# Binder substitutions against cytidine deaminase

Cytidine deaminase target: MTESDRKTPIDALFDAAGSVRERAHAPYSRFRVGAAVIDETGALHTGCNVENAAYPEGICAEAAAIAAMVASGGRRIRAIAVIGSGAAMTTPCGGCRQRIREFADADTRIHLHDPATDSRHSLSLEELLPLAFGPANLKDEIR

Starting binder: MSENEAKRAVRREAERFLRQMGYPPAEKGIRIEILKIVLSKKYDRWLALVRIIFPEGAVDEIFSVPAN

A model of the two together, with the target as the first chain:
Amino acid sequence: MTESDRKTPIDALFDAAGSVRERAHAPYSRFRVGAAVIDETGALHTGCNVENAAYPEGICAEAAAIAAMVASGGRRIRAIAVIGSGAAMTTPCGGCRQRIREFADADTRIHLHDPATDSRHSLSLEELLPLAFGPANLKDEIR
Amino acid sequence: MSENEAKRAVRREAERFLRQMGYPPAEKGIRIEILKIVLSKKYDRWLALVRIIFPEGAVDEIFSVPAN
Repeated sequence: MTESDRKTPIDALFDAAGSVRERAHAPYSRFRVGAAVIDETGALHTGCNVENAAYPEGICAEAAAIAAMVASGGRRIRAIAVIGSGAAMTTPCGGCRQRIREFADADTRIHLHDPATDSRHSLSLEELLPLAFGPANLKDEIR
Repeated sequence: MSENEAKRAVRREAERFLRQMGYPPAEKGIRIEILKIVLSKKYDRWLALVRIIFPEGAVDEIFSVPAN
């Protein structure tokens, strides 16, 4: 409604990830991803994927957000949200999970959005590693 | 684990997250409600729809805990 409406810290995290996603450079996959990180001071940092025609030179959204955090002086990830643009819930890949782990603990919460059900998910980094993620992985619906 | 044990575990995880974020629930007037919880046999985990109620509004997130 108005700019005076306050946001919860969780809403702020998701909104930041969603907003930065729209700035992604993803002409090859056409899948835009945004990430938002809250560091140990409560400061918010964002990043989006930046693809490259030479695929090894691409940068994922999580890496970009972490780089922004570190460049601003942040040292630890308290929470991170990752939001894709496809029909399925976007989760960090194995490489990006390792990048998050470098600045986080196993119980650090990863915040994801499932567009099929318009639901938000909070998973620990440890939970993320043993699961193959996509909408089918969490099809036991919550009502 | 029983459904009641799963609810307690989910509450503990949500509380831990909030404290890590700098929002200790008792001190910040934040309430946690479990709106629904189901057992996922596929992943051997309980899935819970958790409502976190901040003074400025509520948010819902799905948490999970191991079923064992």

All structures and changes in binding described here are computed, not measured.

## Step 1: K36L

Problem: Is the K36L variant predicted to gain or lose affinity?

Solution: It loses a great deal, and no reliable pose emerges. Lys36, in the binder's first strand, has no steady target contact, so contacts do not explain the loss.

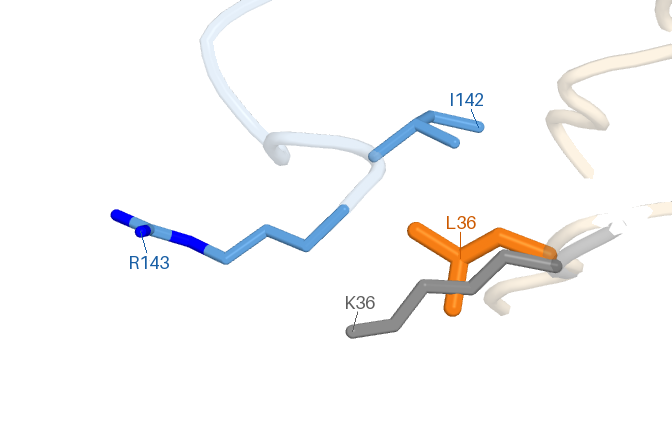
K36L overlaid on the baseline pose near Ile142 and Arg143, with the old side chain gray, the new one orange and target residues blue. Throughout, dashed lines are the polar contacts of just the one model drawn; the text goes by what most predictions agree on, which may be fewer bonds.

## Step 2: F17L/A48W

Problem: Does F17L/A48W weaken the modelled interaction?

Solution: Yes, severely, leaving the pose uncertain. The binder's helical Phe17 rests against target Ile10, Arg109 and His111, while Ala48 in the second strand makes no lasting contact. Either substitution could be responsible.

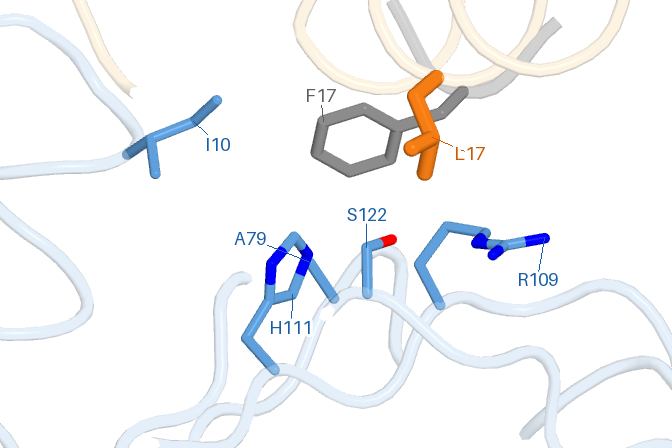
F17L overlaid on the baseline pose, with target Ile10, Arg109 and His111.

## Step 3: E56D

Problem: Should E56D bring stronger binding than the baseline?

Solution: No, predicted binding weakens and the pose becomes unreliable. The binder's loop residue Glu56 lies against target Arg6 and Thr8. Aspartate keeps the charge but may be too short.

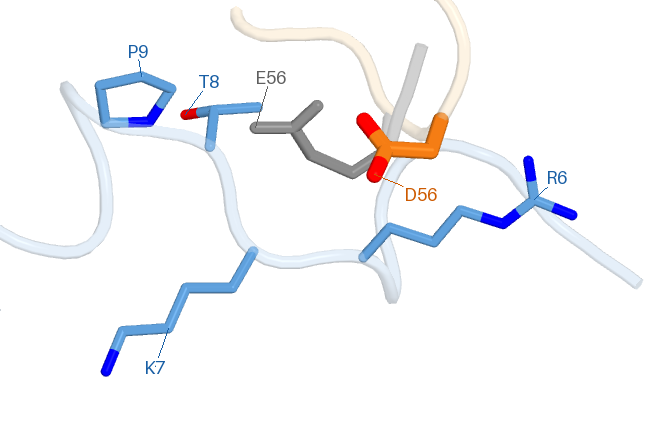
E56D beside target Arg6 and Thr8.

## Step 4: D44N/E56G

Problem: Is D44N/E56G expected to give the target a stronger partner?

Solution: No, a far weaker one, with no dependable pose. Glycine removes the side chain that meets target Arg6 and Thr8. The binder's Asp44, in the second strand, has no steady contact, but its share of the loss is unknown.

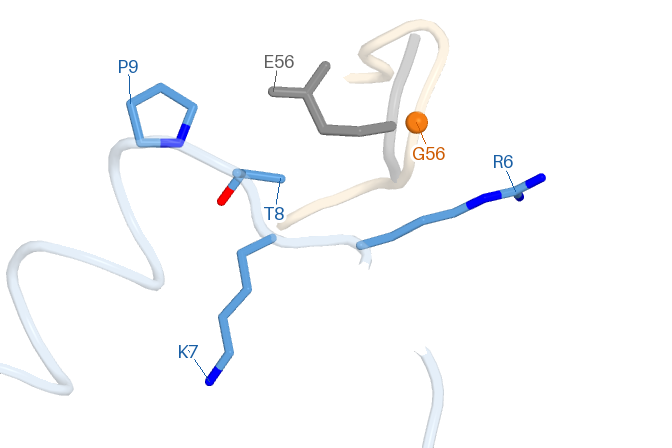
E56G beside target Arg6 and Thr8.

## Step 5: D60S

Problem: Does D60S raise or lower predicted affinity?

Solution: It lowers it sharply, and the binder finds no convincing placement. Asp60, in its third strand, only grazes target Arg120. The negative charge may matter, but so slight a contact explains little.

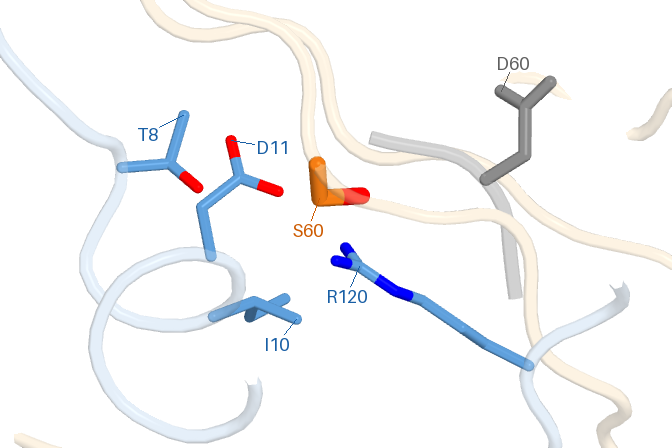
D60S overlaid on the baseline pose near target Asp11 and Arg120.

## Step 6: L49Y

Problem: Is L49Y predicted to weaken the interaction?

Solution: No, it is essentially unaffected. Neither side chain engages the target from this second-strand position, though the binder's Gln20 loses a hydrogen bond to target Asp107. The baseline keeps Leu49.

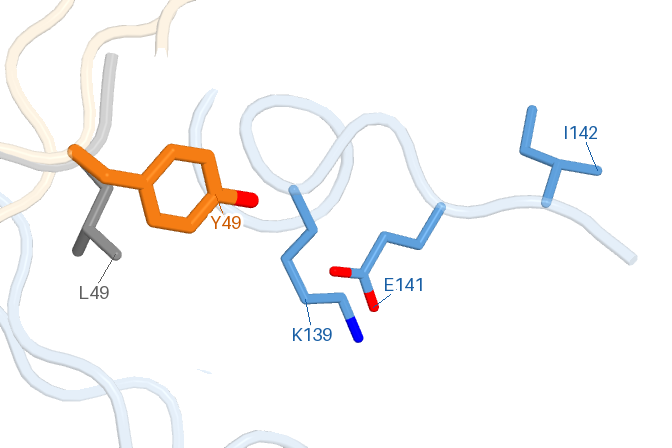
L49Y near target Lys139, Glu141 and Ile142.

## Step 7: K41H

Problem: Does K41H strengthen computed binding?

Solution: No, it roughly matches the baseline. Neither lysine nor histidine in this binder loop holds a target contact, and Lys41 stays.

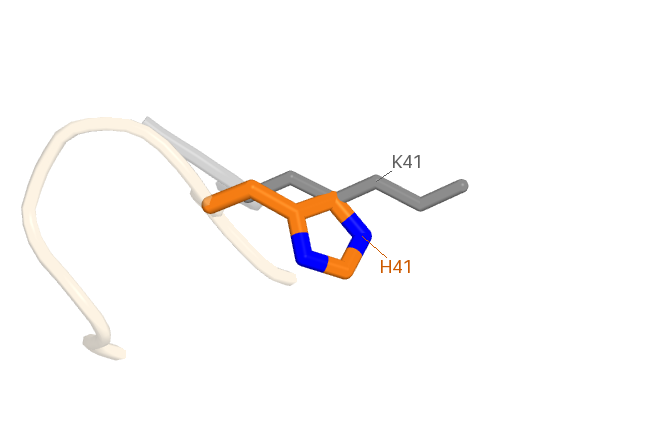
K41H, with no target residue close enough to draw.

## Step 8: Y43S

Problem: Does Y43S make a stronger predicted partner?

Solution: Yes, and it becomes the baseline. The binder's loop residue Tyr43 just brushes target Leu138, and serine makes no steady contact. The contacts leave the gain unexplained.

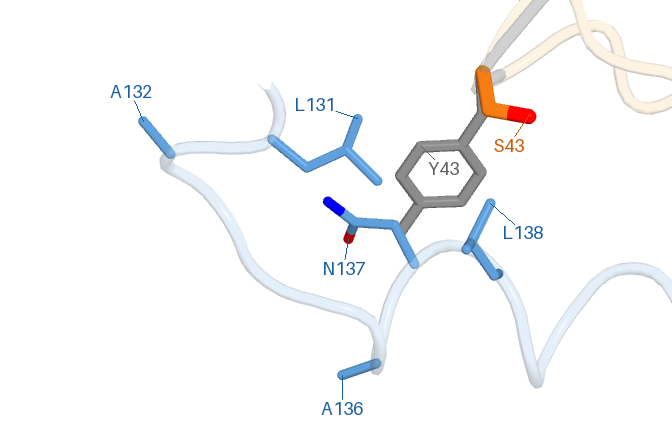
Y43S near target Asn137 and Leu138.

## Step 9: S64H

Problem: Should the S64H variant gain or lose affinity?

Solution: It gains predicted affinity and becomes the baseline, carrying Y43S along. Ser64, in the binder's third strand, hydrogen-bonds to target Glu127. Histidine instead hydrogen-bonds to His121, pairs backbones with Ser122 and leans on Leu123. This fuller grip on the target strand probably outweighs losing the Glu127 bond and the packing of binder Glu61 against Ser122.

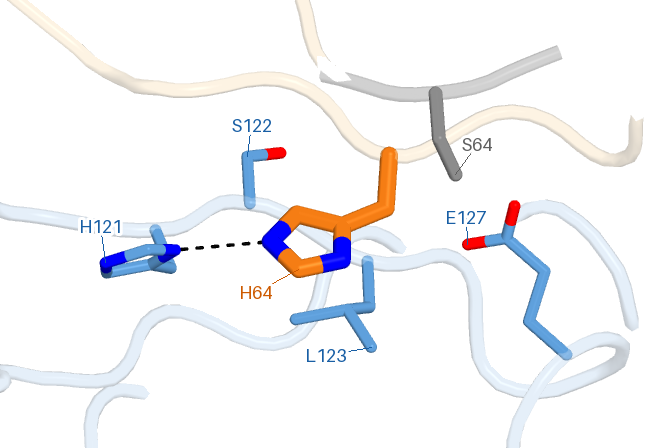
S64H with target His121, Ser122, Leu123 and Glu127.

## Step 10: P66N

Problem: Does P66N loosen the modelled interaction?

Solution: No, it hardly changes. Near the binder's C-terminus, Pro66 sits against target Glu127, whereas asparagine forms a backbone hydrogen bond to it. The trade appears even, and proline stays.

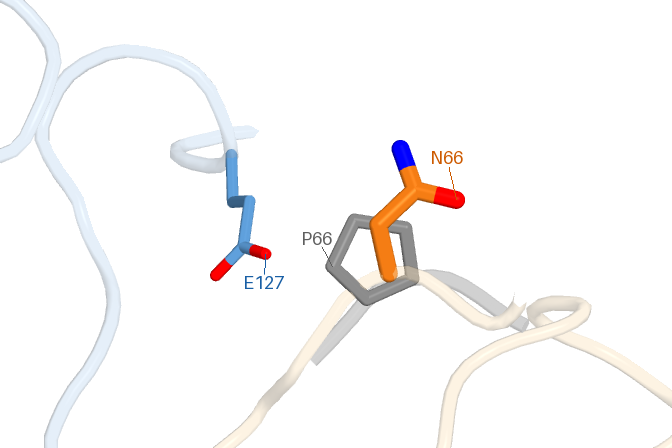
P66N beside target Glu127, with the old binder overlaid on the new pose.

## Step 11: V59A

Problem: Is stronger binding expected from V59A?

Solution: No, it stays level and is not adopted here. Like valine, alanine in the binder's third strand touches target Thr8 and Ile10, so a methyl group seems sufficient. Binder Glu61 also picks up packing against target Arg120 and Ser122.

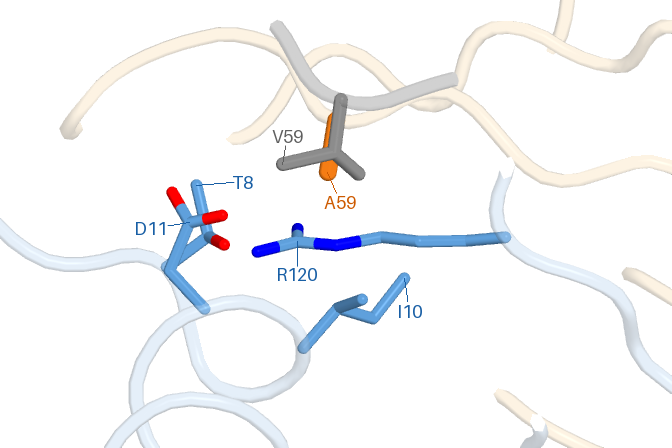
V59A against target Thr8 and Ile10.

## Step 12: V59E

Problem: Does V59E offer the target a stronger partner in the model?

Solution: No, a much weaker one. Glutamate keeps valine's contacts and adds a hydrogen bond to target Thr8 and a salt bridge to Arg120, but comes close to Asp11. Repulsion there, and the cost of placing a charge against nonpolar Ile10, plausibly outweigh the new bonds.

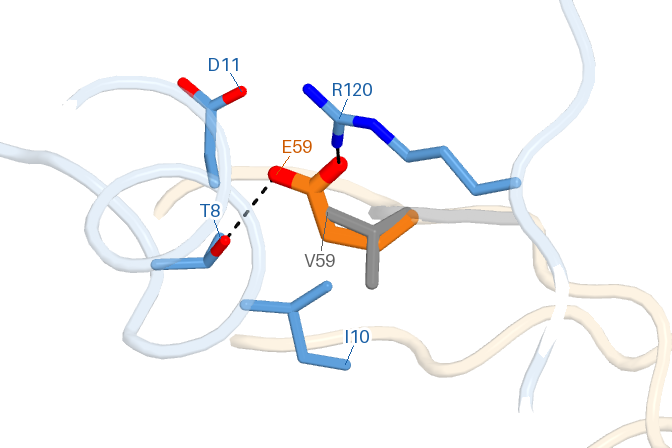
V59E among target Thr8, Ile10, Asp11 and Arg120.

## Step 13: F17G

Problem: Does predicted affinity rise or fall with F17G?

Solution: It falls steeply, with no trustworthy pose. Glycine has no side chain to cover target Ile10, Arg109 and His111, and may also destabilize the binder's helix.

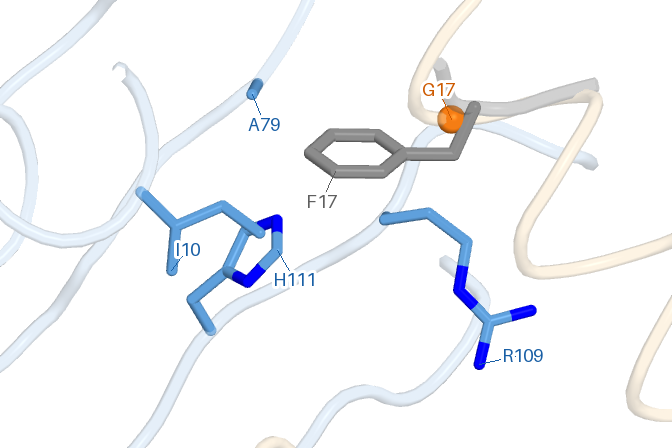
F17G overlaid on the baseline pose, with target Ile10, Arg109 and His111.

## Step 14: F63S

Problem: Is F63S expected to weaken the interaction?

Solution: Yes, greatly, and the pose shifts. The ring of Phe63, in the binder's third strand, lies against target Arg109 and Ser122. Serine instead pairs backbones with Arg120 and Ser122 and touches His121. That is normally the role of binder Ile62, suggesting that the strand slips without its ring. The binder's helix gains some packing, but its Phe54 loses target Ile10 and its Glu56 loses Thr8.

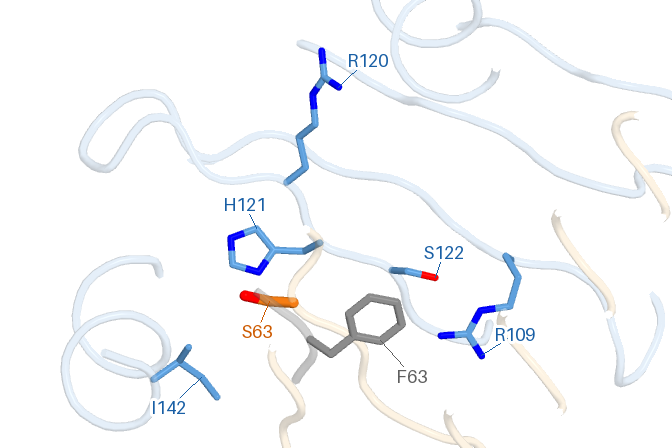
F63S with target Arg109, Arg120, His121 and Ser122.

## Step 15: E61Q

Problem: Does E61Q improve on the baseline's predicted binding?

Solution: No, binding weakens drastically and the pose is in doubt. Glu61, in the binder's third strand, contacts target Ile10 and hydrogen-bonds to His111. Glutamine is similar in size but neutral, which suggests that the carboxylate matters.

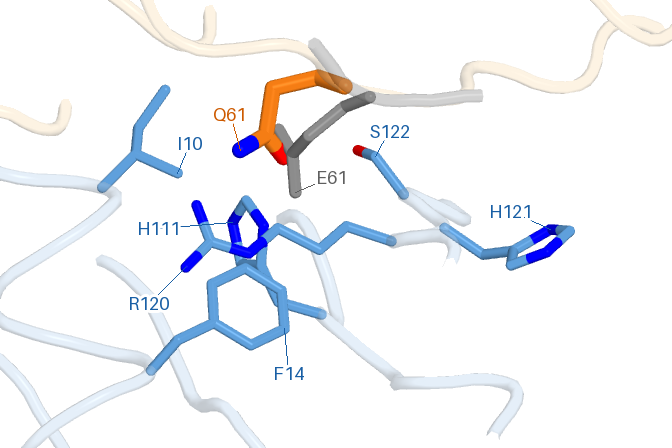
E61Q overlaid on the baseline pose, with target Ile10, His111 and Arg120.

## Step 16: P66L

Problem: Should P66L give the target a stronger partner?

Solution: No, the prediction is an equivalent one. Leucine retains proline's packing against target Glu127 and adds a backbone hydrogen bond, without evident benefit. The baseline keeps Pro66.

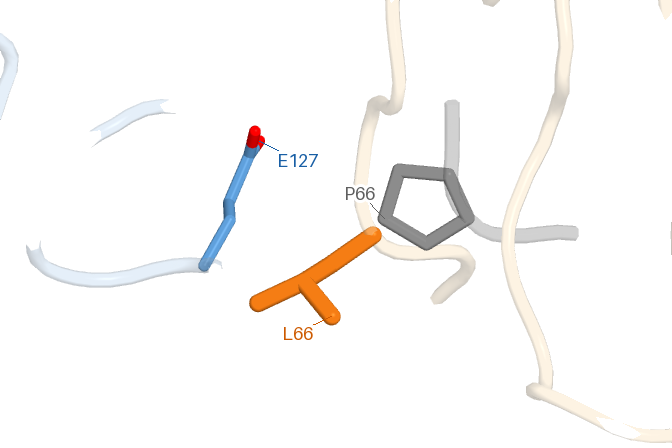
P66L beside target Glu127.

## Step 17: F17Q/V59A

Problem: Is the F17Q/V59A variant predicted to gain or lose affinity?

Solution: It gains, and both substitutions are kept. The binder's Gln17 gives up phenylalanine's contact with target Ile10, still meets Arg109 and His111, and adds a hydrogen bond to Ser122. Ala59 preserves the contacts with target Thr8 and Ile10. Binder Met21 now reaches target Pro9 and Ile10, while binder Gln20 trades its backbone hydrogen bond to target Arg78 for packing. Since V59A alone is neutral on this baseline, F17Q likely drives the gain, although the two may cooperate.

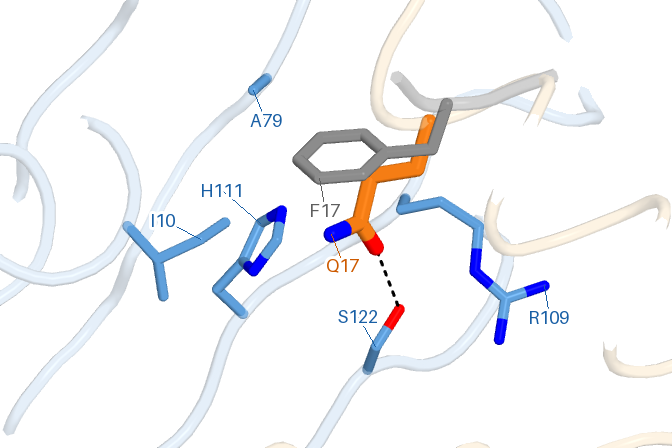
F17Q among target Ile10, Arg109, His111 and Ser122.

## What the target wants

The best design carries F17Q/Y43S/V59A/S64H, with a confidently modelled interface and far better predicted binding than the start.

Final binder: MSENEAKRAVRREAERQLRQMGYPPAEKGIRIEILKIVLSKKSDRWLALVRIIFPEGAADEIFHVPAN

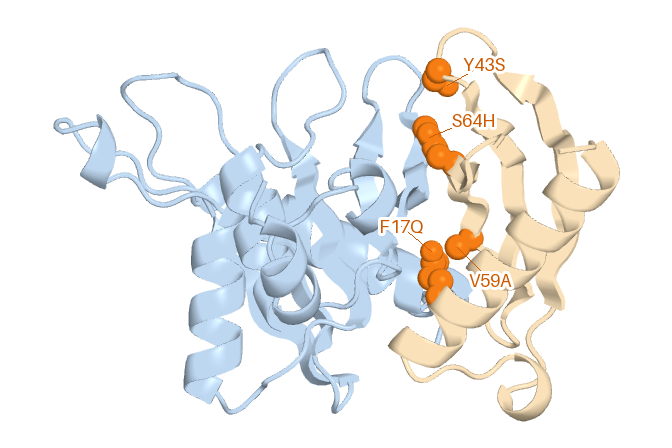
The final complex, with the target pale blue, the binder pale orange and substituted side chains as orange spheres.

The predictions favor a binder strand that pairs with target Arg120 to Ser122 through Ile62 and His64. Along that strand, they favor a carboxylate at 61 for target His111, a bulky ring at 63 against Arg109, and histidine over serine at 64. Binder position 17 appears to need a side chain that reaches target Arg109 and His111, and polar glutamine serves well.

Around target Thr8, Pro9 and Ile10, the binder supplies nonpolar packing from Met21, Phe54 and a small residue at 59. Its Glu13, Arg16 and Arg45 form salt bridges with target Arg109, Asp107 and Glu127, respectively, though these three positions are untested. Serine is favored over tyrosine at binder position 43, while 41, 49 and 66 tolerate the substitutions tried.

The predictions argue against glycine at 17, glutamate at 59, glutamine at 61, serine at 63 and shortening Glu56. They also disfavor K36L and D60S, so a residue with little target contact is not necessarily free to change.